# Mutating a nanobody against a Greek key protein

The surface this nanobody covers is a patch of strands and loops, rich in tyrosine, valine and glycine, with a few charged residues. It belongs to a beta/gamma crystallin 'Greek key' domain-containing protein from Pseudomonadota. All structures and binding effects here are computer predictions, not measurements.

Target sequence: MLKTKVIVASLLMLAWPAVMQGAQWDSVTNKMNPVMGEAVAYDRSDCTAPGGQGYMVFQDKPGVTYSYVGSVFNDKTSCITIGTRTRIRMYQHKDFKGKTKDIDNADYDAIKQEAFSGWWDDTMSSIKVWKK

Starting nanobody: QVQLQESGGGLVQAGGSLRLSCAASGNIFRIYEMGWYRQAPGKEREFVASISDGGKTNYADSVKGRFTISRDNAKNTVYLQMNSLKPEDTAVYYCAVIVRPSRDNFRMTMYWGQGTQVTVSS

The predicted pose of the binder on its target:
């Protein structure tokens, strides 16, 4: 979209609520990379989404809650990536019930990746995400 | 980019019925799932019902048998028929959808409506 030419007539492009770009797709790694305040769940244990399939983005935003991750992703999460300075709590059941797993990324510069095995593999039904 | 417009809330006596509607519009390549959630004062938002693009439904135990979710894929609209309403059903009801906004945008996440108030008087 952007050129050397200033887009004066449709300045909405420069000052348009530049949608603060959240998680960003990386076609080389096949990952949707979260920013601070985000987490990305994958159904593949390598935290990749070949063809853009099998991931869901979770965000710490007002009015957003994940008391159910939906039937597409319920009990399917095998890997999660977590933005910088972001904490999550995963729940076994809907409505923030059942066993929990907390994962904290205190790193200022690097995304945290965690693959699941054992009983947490394919178990998550609800999740909370917080900026630190 | 995705807008949700809820309607159909209101005040109703216990035992009565209401039908909620929610229409999704904007940049929508595919809607994977549509659903209803509710939040009573002082409580966390809880799941009520969902319906997949293939028509599979899921209900919270507290509403099973009383509420029916349906969708009209041609209109990108989800409905919640609420029968035999009880005072404990009083809440703000939120529509939510899991969408893929465009062919080139692989982001799949939940979008939320602004909510519609349902008040059930005893």
């Amino acid at each position: 979209m952007l050129k050397t030419k200033v887009i004066v007539a449709s300045l909405l492009m420069l000052a348009w609520p530049a949608v603060m770009q959240g998680a960003q797709w990386d076609s080389v790694t096949n990952k949707m990379n979260p920013v601070m305040g985000e987490a990305v769940a994958y159904d593949r244990s390598d935290c990749t989404a070949p063809g853009g399939q099998g991931y869901m983005v979770f965000q710490d935003k007002p009015g957003v809650t994940y008391s159910y991750v939906g039937s597409v992703f319920n009990d399917k999460t095998s890997c999660i990536t977590i933005g910088t300075r972001t904490r999550i709590r995963m729940y076994q059941h809907k409505d923030f019930k059942g066993k929990t797993k907390d994962i904290d990324n205190a790193d200022y510069d690097a995304i945290k990746q965690e693959a699941f095995s054992g009983w947490w593999d394919d178990t998550m039904s609800s999740i909370k995400v917080w900026k630190k | 980019q995705v807008q949700l417009q809820e309607s159909g809330g209101g005040l109703v006596q216990a035992g009565g019925s209401l039908r909620l509607s929610c229409a999704a519009s904007g940049n929508i390549f595919r809607i994977y799932e549509m659903g209803w959630y509710r939040q009573a004062p002082g409580k966390e938002r809880e799941f009520v019902a969902s319906i997949s693009d293939g028509g599979k439904t899921n209900y919270a135990d507290s509403v099973k048998g009383r509420f029916t979710i349906s969708r009209d894929n041609a209109k990108n609209t989800v409905y919640l028929q609420m029968n035999s309403l009880k005072p404990e059903d009083t809440a703000v009801y939120y529509c939510a959808v899991i969408v893929r906004p465009s062919r080139d945008n692989f982001r799949m996440t939940m979008y939320w409506g602004q909510g519609t108030q349902v008040t059930v008087s005893s």

Residues are numbered sequentially along each chain, not by an antibody scheme. Mutations are always in the nanobody, and each mutant is made from and compared with the parent, the best design so far.

## N105S

Q: What does shortening this polar CDR3 residue do?

A: N105S is predicted to bind worse. Asn105 has no steady target contact, and the mutant cannot be placed with confidence, so the contacts offer no explanation.

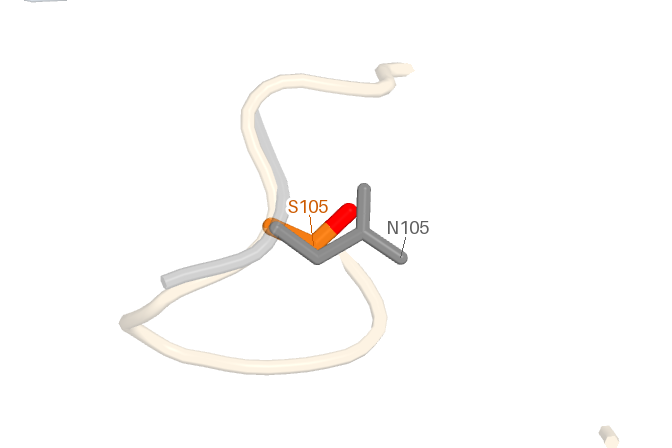
Close-up of N105S, with the old side chain gray and the new one orange; target residues, blue in these close-ups, are too distant to be drawn here. These views use one predicted model apiece and draw its polar contacts as dashes; a bond that most other predictions lack is treated as absent in the text.

## N58E, P101E and M108F

Q: What follows from glutamates in CDR2 and CDR3 plus a new CDR3 ring?

A: Predicted affinity rises sharply, and this mutant becomes the parent. Glu58 keeps the hydrogen bond that Asn58 makes to target Tyr68 and adds a salt bridge to target Lys94. Met108 packs against target Phe73, whereas Phe108 also reaches Gly54, Met56 and Val72, and its backbone bond moves from target Val57 to Tyr55. Neither Pro101 nor Glu101 makes steady contact.

Elsewhere, Arg107 gains packing on target Tyr55, while Tyr37 loses a hydrogen bond to target Tyr68 and Ile98 loses packing on target Met56. The charge pair and better-filled hydrophobic patch plausibly both help, but no mutation is isolated.

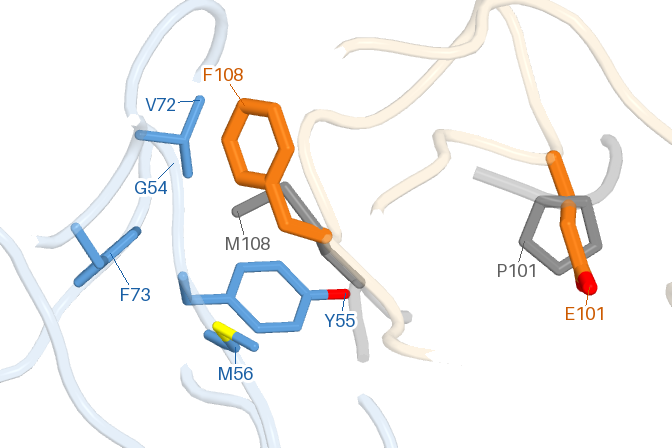
M108F and P101E, with target Gly54, Tyr55, Met56, Val72 and Phe73.

## T109E

Q: How does a negative charge fare at this CDR3 position?

A: The modelled interaction gets weaker. Thr109 has no steady contact in the parent, and Glu109 only grazes target Gln59. The charge may carry a cost without finding a partner.

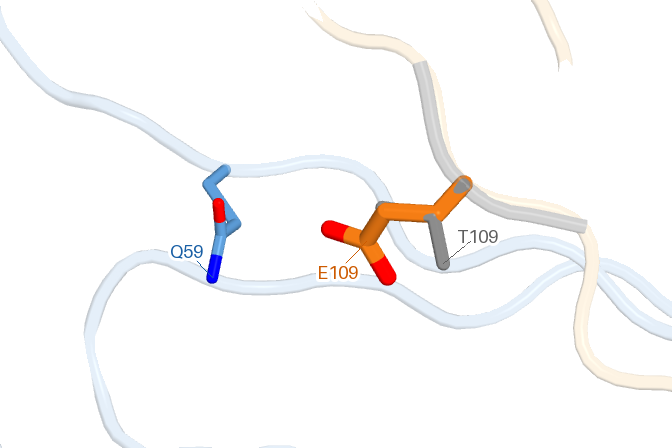
T109E, with target Gln59.

## E33Y, S52N and F108Y

Q: What if CDR1 and CDR3 each take a tyrosine, and CDR2 an asparagine?

A: Predicted binding is much weaker, and no reliable complex emerges. In the parent, Glu33 hydrogen-bonds to target Ser71, which Ser52 just brushes. Tyr33 may disrupt that bonding, and Tyr108 may push a hydroxyl into a hydrophobic patch, but the effects cannot be separated.

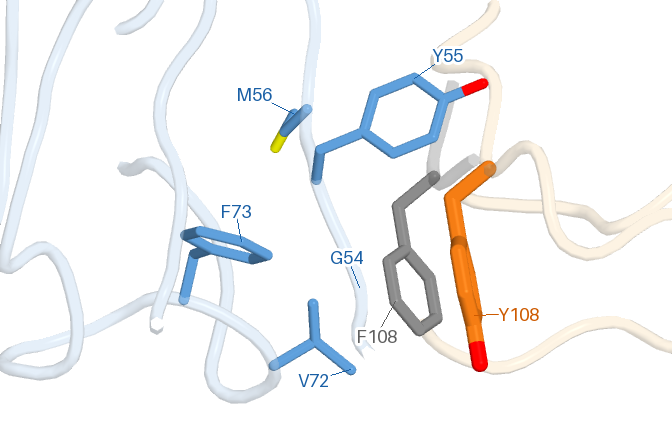
F108Y laid onto the parent's pose, with target Gly54, Tyr55, Met56, Val72 and Phe73.

## E58D and F108P

Q: What comes of a shorter CDR2 acid and a CDR3 proline?

A: The pair is predicted to be strongly deleterious, leaving the binding mode uncertain. Asp58 may fall short of target Tyr68 and Lys94. Proline lacks both the aromatic ring of Phe108 and a backbone NH, which could undo its packing and its pairing with target Tyr55.

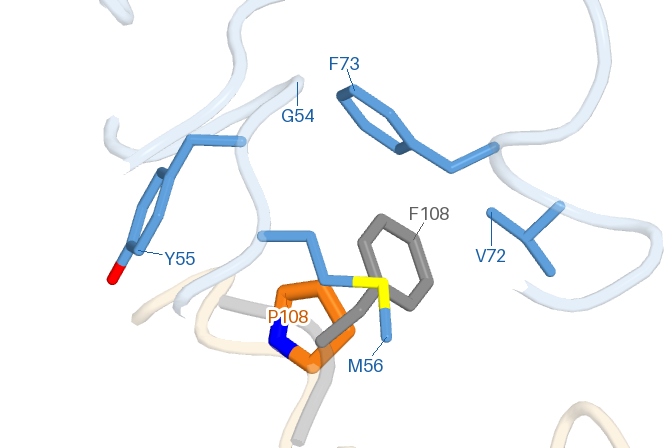
F108P, with target Gly54, Tyr55, Met56, Val72 and Phe73.

## E33R and E58Y

Q: What happens when these CDR1 and CDR2 glutamates become arginine and tyrosine?

A: Predicted affinity falls steeply, with no trustworthy placement. Arg33 offers hydrogen-bond donors where Glu33 offers acceptors to target Ser71, and Tyr58 cannot form the salt bridge to target Lys94. Either change could be responsible.

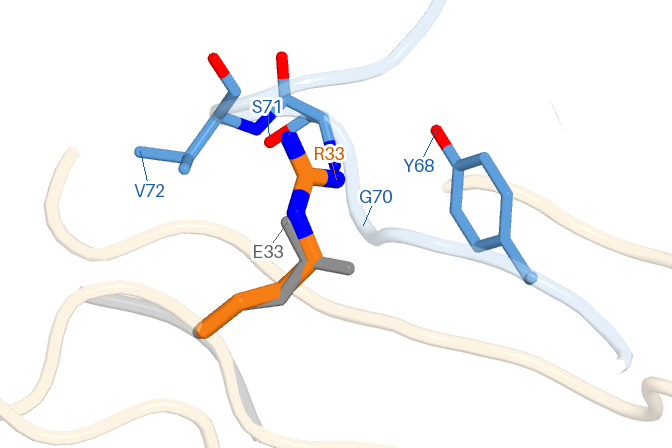
E33R laid onto the parent's pose, with target Tyr68, Gly70, Ser71 and Val72.

## R107Y

Q: How does tyrosine compare with arginine here in CDR3?

A: R107Y is predicted to bind far worse, and its position on the target is unresolved. Arg107 lies against target Tyr55 and Val57. As this is a lone mutation, arginine's flexibility or charge seems to supply something that tyrosine does not.

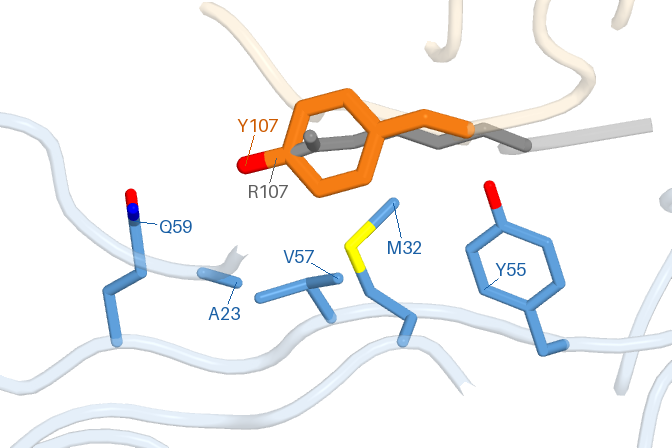
R107Y, with target Ala23, Met32, Tyr55, Val57 and Gln59.

## I98P and R107T

Q: What do proline and threonine do in CDR3?

A: The modelled interaction gets much weaker, without a dependable structure. Ile98 only skims target Met56, Val69 and Gly70, but proline could distort the base of the loop. Thr107 may be too short to cover target Tyr55 and Val57.

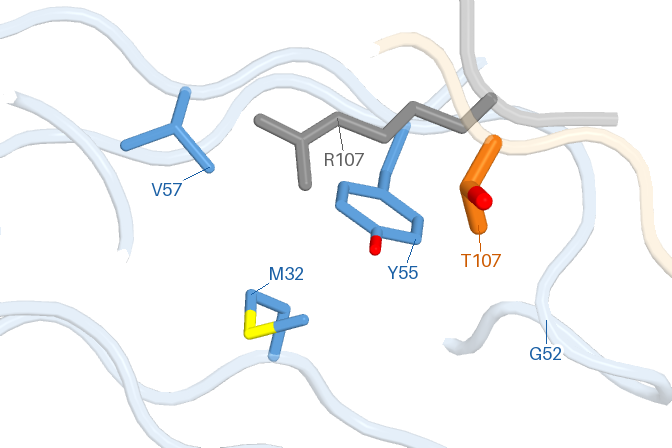
R107T, with target Met32, Gly52, Tyr55 and Val57.

## F106D

Q: What if this CDR3 ring becomes a small acid?

A: Predicted binding is weaker. Phe106 rests on target Gly52 and pairs backbone to backbone with target Tyr55. Asp106 hydrogen-bonds to the Gly52 backbone and packs on Gly52 and Gln53, but loses the Tyr55 pairing, apparently a poor trade.

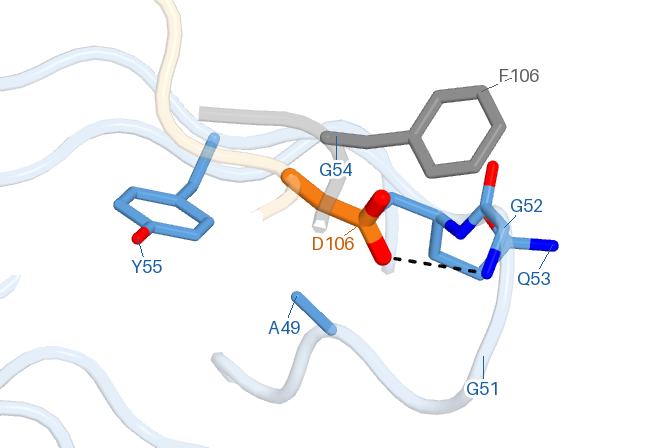
F106D, with target Ala49, Gly51, Gly52, Gln53, Gly54 and Tyr55.

## N105V, F106L and R107Y

Q: How do valine, leucine and tyrosine fare side by side in CDR3?

A: Predicted affinity drops a long way, and the model settles on no clear arrangement. The parent's Asn105 hardly meets target Tyr55, while Phe106 and Arg107 both engage it. R107Y alone is already predicted to be very costly, so little can be inferred about the other two.

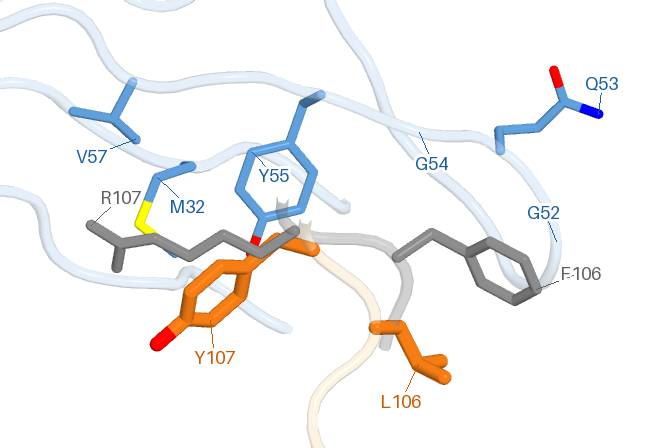
F106L and R107Y laid onto the parent's pose, with target Met32, Gly52, Gln53, Gly54, Tyr55 and Val57.

## Y32L

Q: What does leucine do in place of this CDR1 tyrosine?

A: The modelled interaction gets stronger, and Y32L joins the parent. Tyr32 packs on target Val72, which Leu32 touches only lightly. Meanwhile, Ile98 gains packing on target Met56 and Val72, and Tyr37 on target Ser67. The smaller side chain may let its neighbours settle closer.

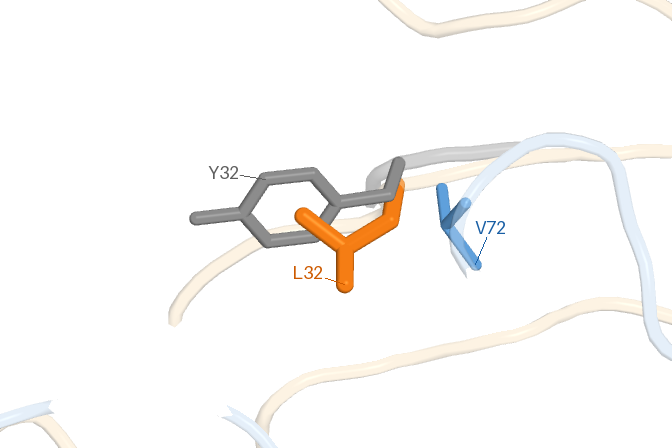
Y32L, with target Val72.

## F106H, R107H and F108M

Q: What results from two histidines and a methionine in CDR3?

A: This mutant is predicted to bind worse. His106 trades backbone pairing with target Tyr55 for a hydrogen bond to the target Gly51 backbone. His107 keeps arginine's packing partners, adds target Met32 and bonds to Tyr55 through its backbone. Met108 retains only target Phe73, losing phenylalanine's other packing and its backbone bonds to target Tyr55 and Val57. The losses probably outweigh the gains.

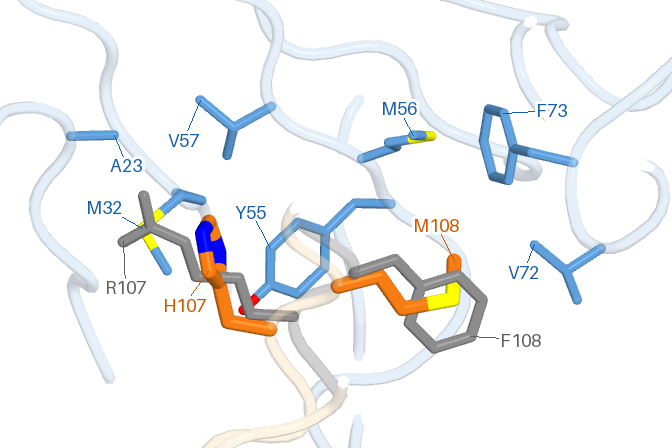
F108M and R107H, with target Ala23, Met32, Tyr55, Met56, Val57, Val72 and Phe73.

## S52N

Q: Does swapping serine for asparagine in CDR2 matter?

A: S52N is predicted to be about neutral, so the parent stays. Both side chains merely brush target Ser71, consistent with a tolerant position at the rim.

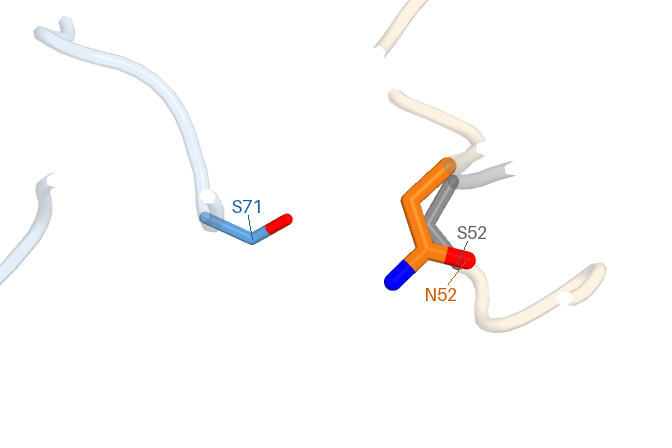
S52N, with target Ser71.

## S52N and N105S

Q: What do these CDR2 and CDR3 mutations do together?

A: Predicted affinity rises, and both are carried forward. Position 52 still only grazes target Ser71, and position 105 target Tyr55. Ile98 even loses its packing on target Met56, and Phe108 its backbone bond to target Val57, so the contacts do not explain the gain. N105S is predicted to be deleterious in the starting nanobody, which suggests that its effect depends on context.

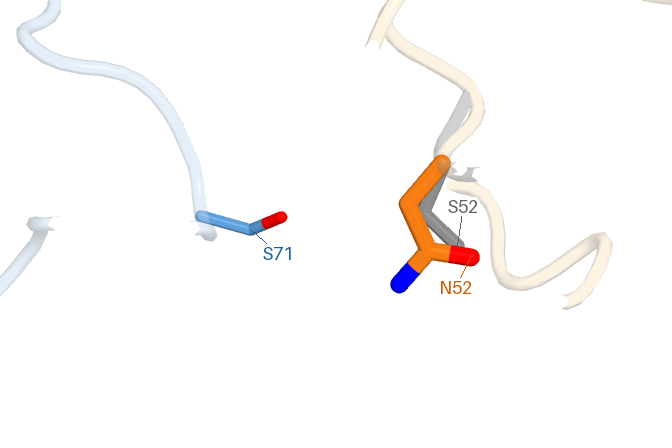
S52N in the double mutant, with target Ser71.

## E33L

Q: What if this CDR1 glutamate becomes leucine?

A: Predicted binding is far weaker, and no convincing complex forms. Glu33 packs on target Gly70 and Ser71 and hydrogen-bonds to both the backbone and side chain of Ser71. Leucine's side chain can make neither bond, suggesting that this spot needs the carboxylate.

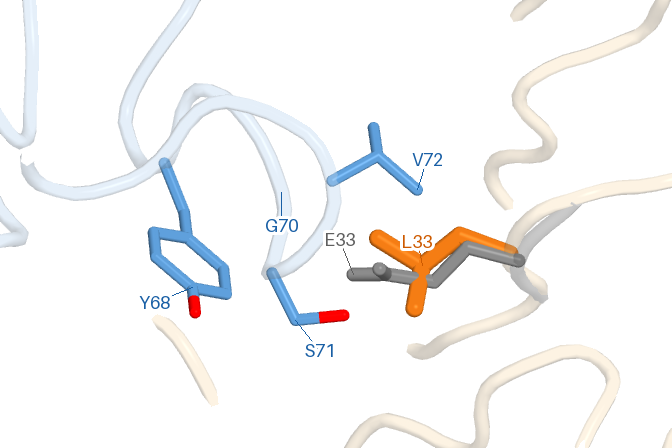
E33L laid onto the parent's pose, with target Tyr68, Gly70, Ser71 and Val72.

## I98F, R107W and F108I

Q: How does rearranging the aromatic residues of CDR3 turn out?

A: The set is predicted to be highly deleterious, and its placement is uncertain. Phe98 could crowd target Val72, where Ile98 packs, and Trp107 may sit poorly on target Tyr55 and Val57. Branched Ile108 may not fill the patch that phenylalanine covers. No single cause can be assigned.

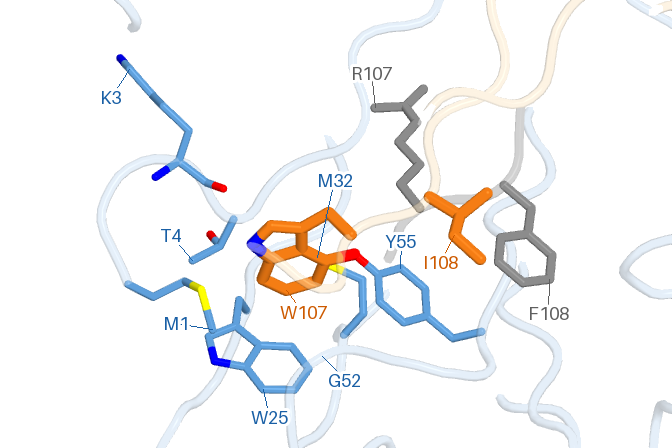
R107W and F108I, with target Met1, Lys3, Thr4, Trp25, Met32, Gly52 and Tyr55.

## F106W and R107Y

Q: What do adjacent tryptophan and tyrosine do in CDR3?

A: The modelled interaction gets far weaker. Trp106 moves from target Gly52 to Gln53 and loses the backbone pairing with target Tyr55, while Phe108 loses contact with target Gly54. Tyr107 still packs on target Tyr55 and Val57, so tyrosine can fit, and packing alone seems not to explain the preference for arginine.

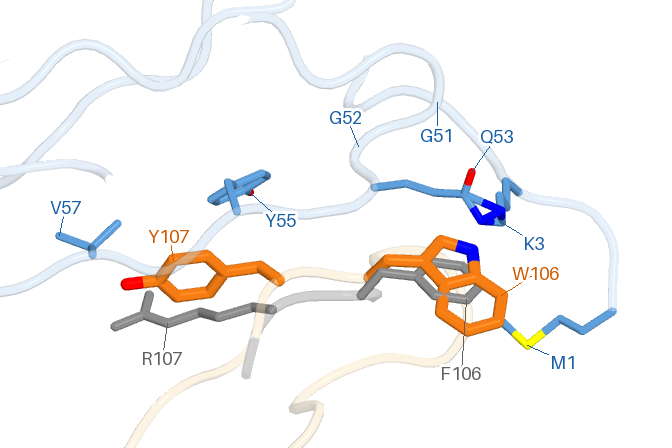
F106W and R107Y, with target Met1, Lys3, Gly51, Gly52, Gln53, Tyr55 and Val57.

## What this target wants from a binder

The best design carries Y32L, S52N, N58E, P101E, N105S and M108F. It is predicted to bind far better than the starting nanobody, with a confidently modelled interface.

Final nanobody: QVQLQESGGGLVQAGGSLRLSCAASGNIFRILEMGWYRQAPGKEREFVASINDGGKTEYADSVKGRFTISRDNAKNTVYLQMNSLKPEDTAVYYCAVIVRESRDSFRFTMYWGQGTQVTVSS

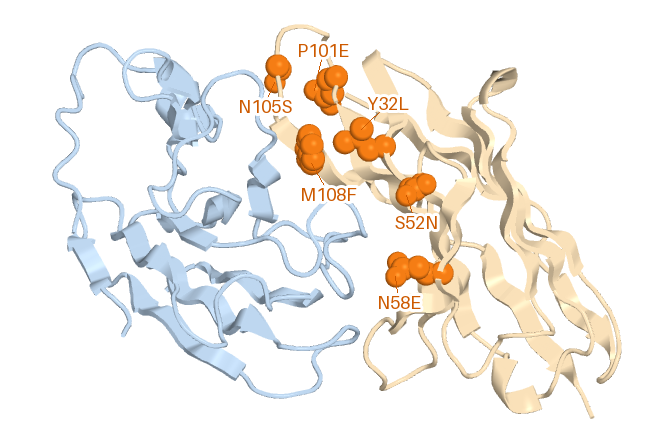
The final complex, with the target pale blue, the nanobody pale orange and side chains that differ from the start as orange spheres.

The predictions favor a CDR3 that pairs its backbone with target Tyr55. Phe106 rests on target Gly52, Arg107 lies across target Tyr55 and Val57, and the ring of Phe108 fills the patch of target Gly54, Met56, Val72 and Phe73. Beside target Val72, they favor Ile98 alongside leucine rather than tyrosine at position 32.

They also favor two glutamates: Glu33 to hydrogen-bond with target Ser71, and Glu58 to reach target Tyr68 and Lys94, though position 58 is never changed alone. Asn52 and Ser105 are favored together, for unclear reasons.

The nanobody framework provides further contacts, none tested by mutation. Tyr37 and Phe47 pack on target Tyr68, Arg45 and Trp112 on target Thr65, and Glu44 forms a salt bridge with target Lys128.

The predictions argue against removing the acid at 33, replacing Arg107, adding an acid at 109, or making changes at 106 and 108 that break the backbone pairing. Prolines at 98 and 108 also look risky, although both appear only in combinations.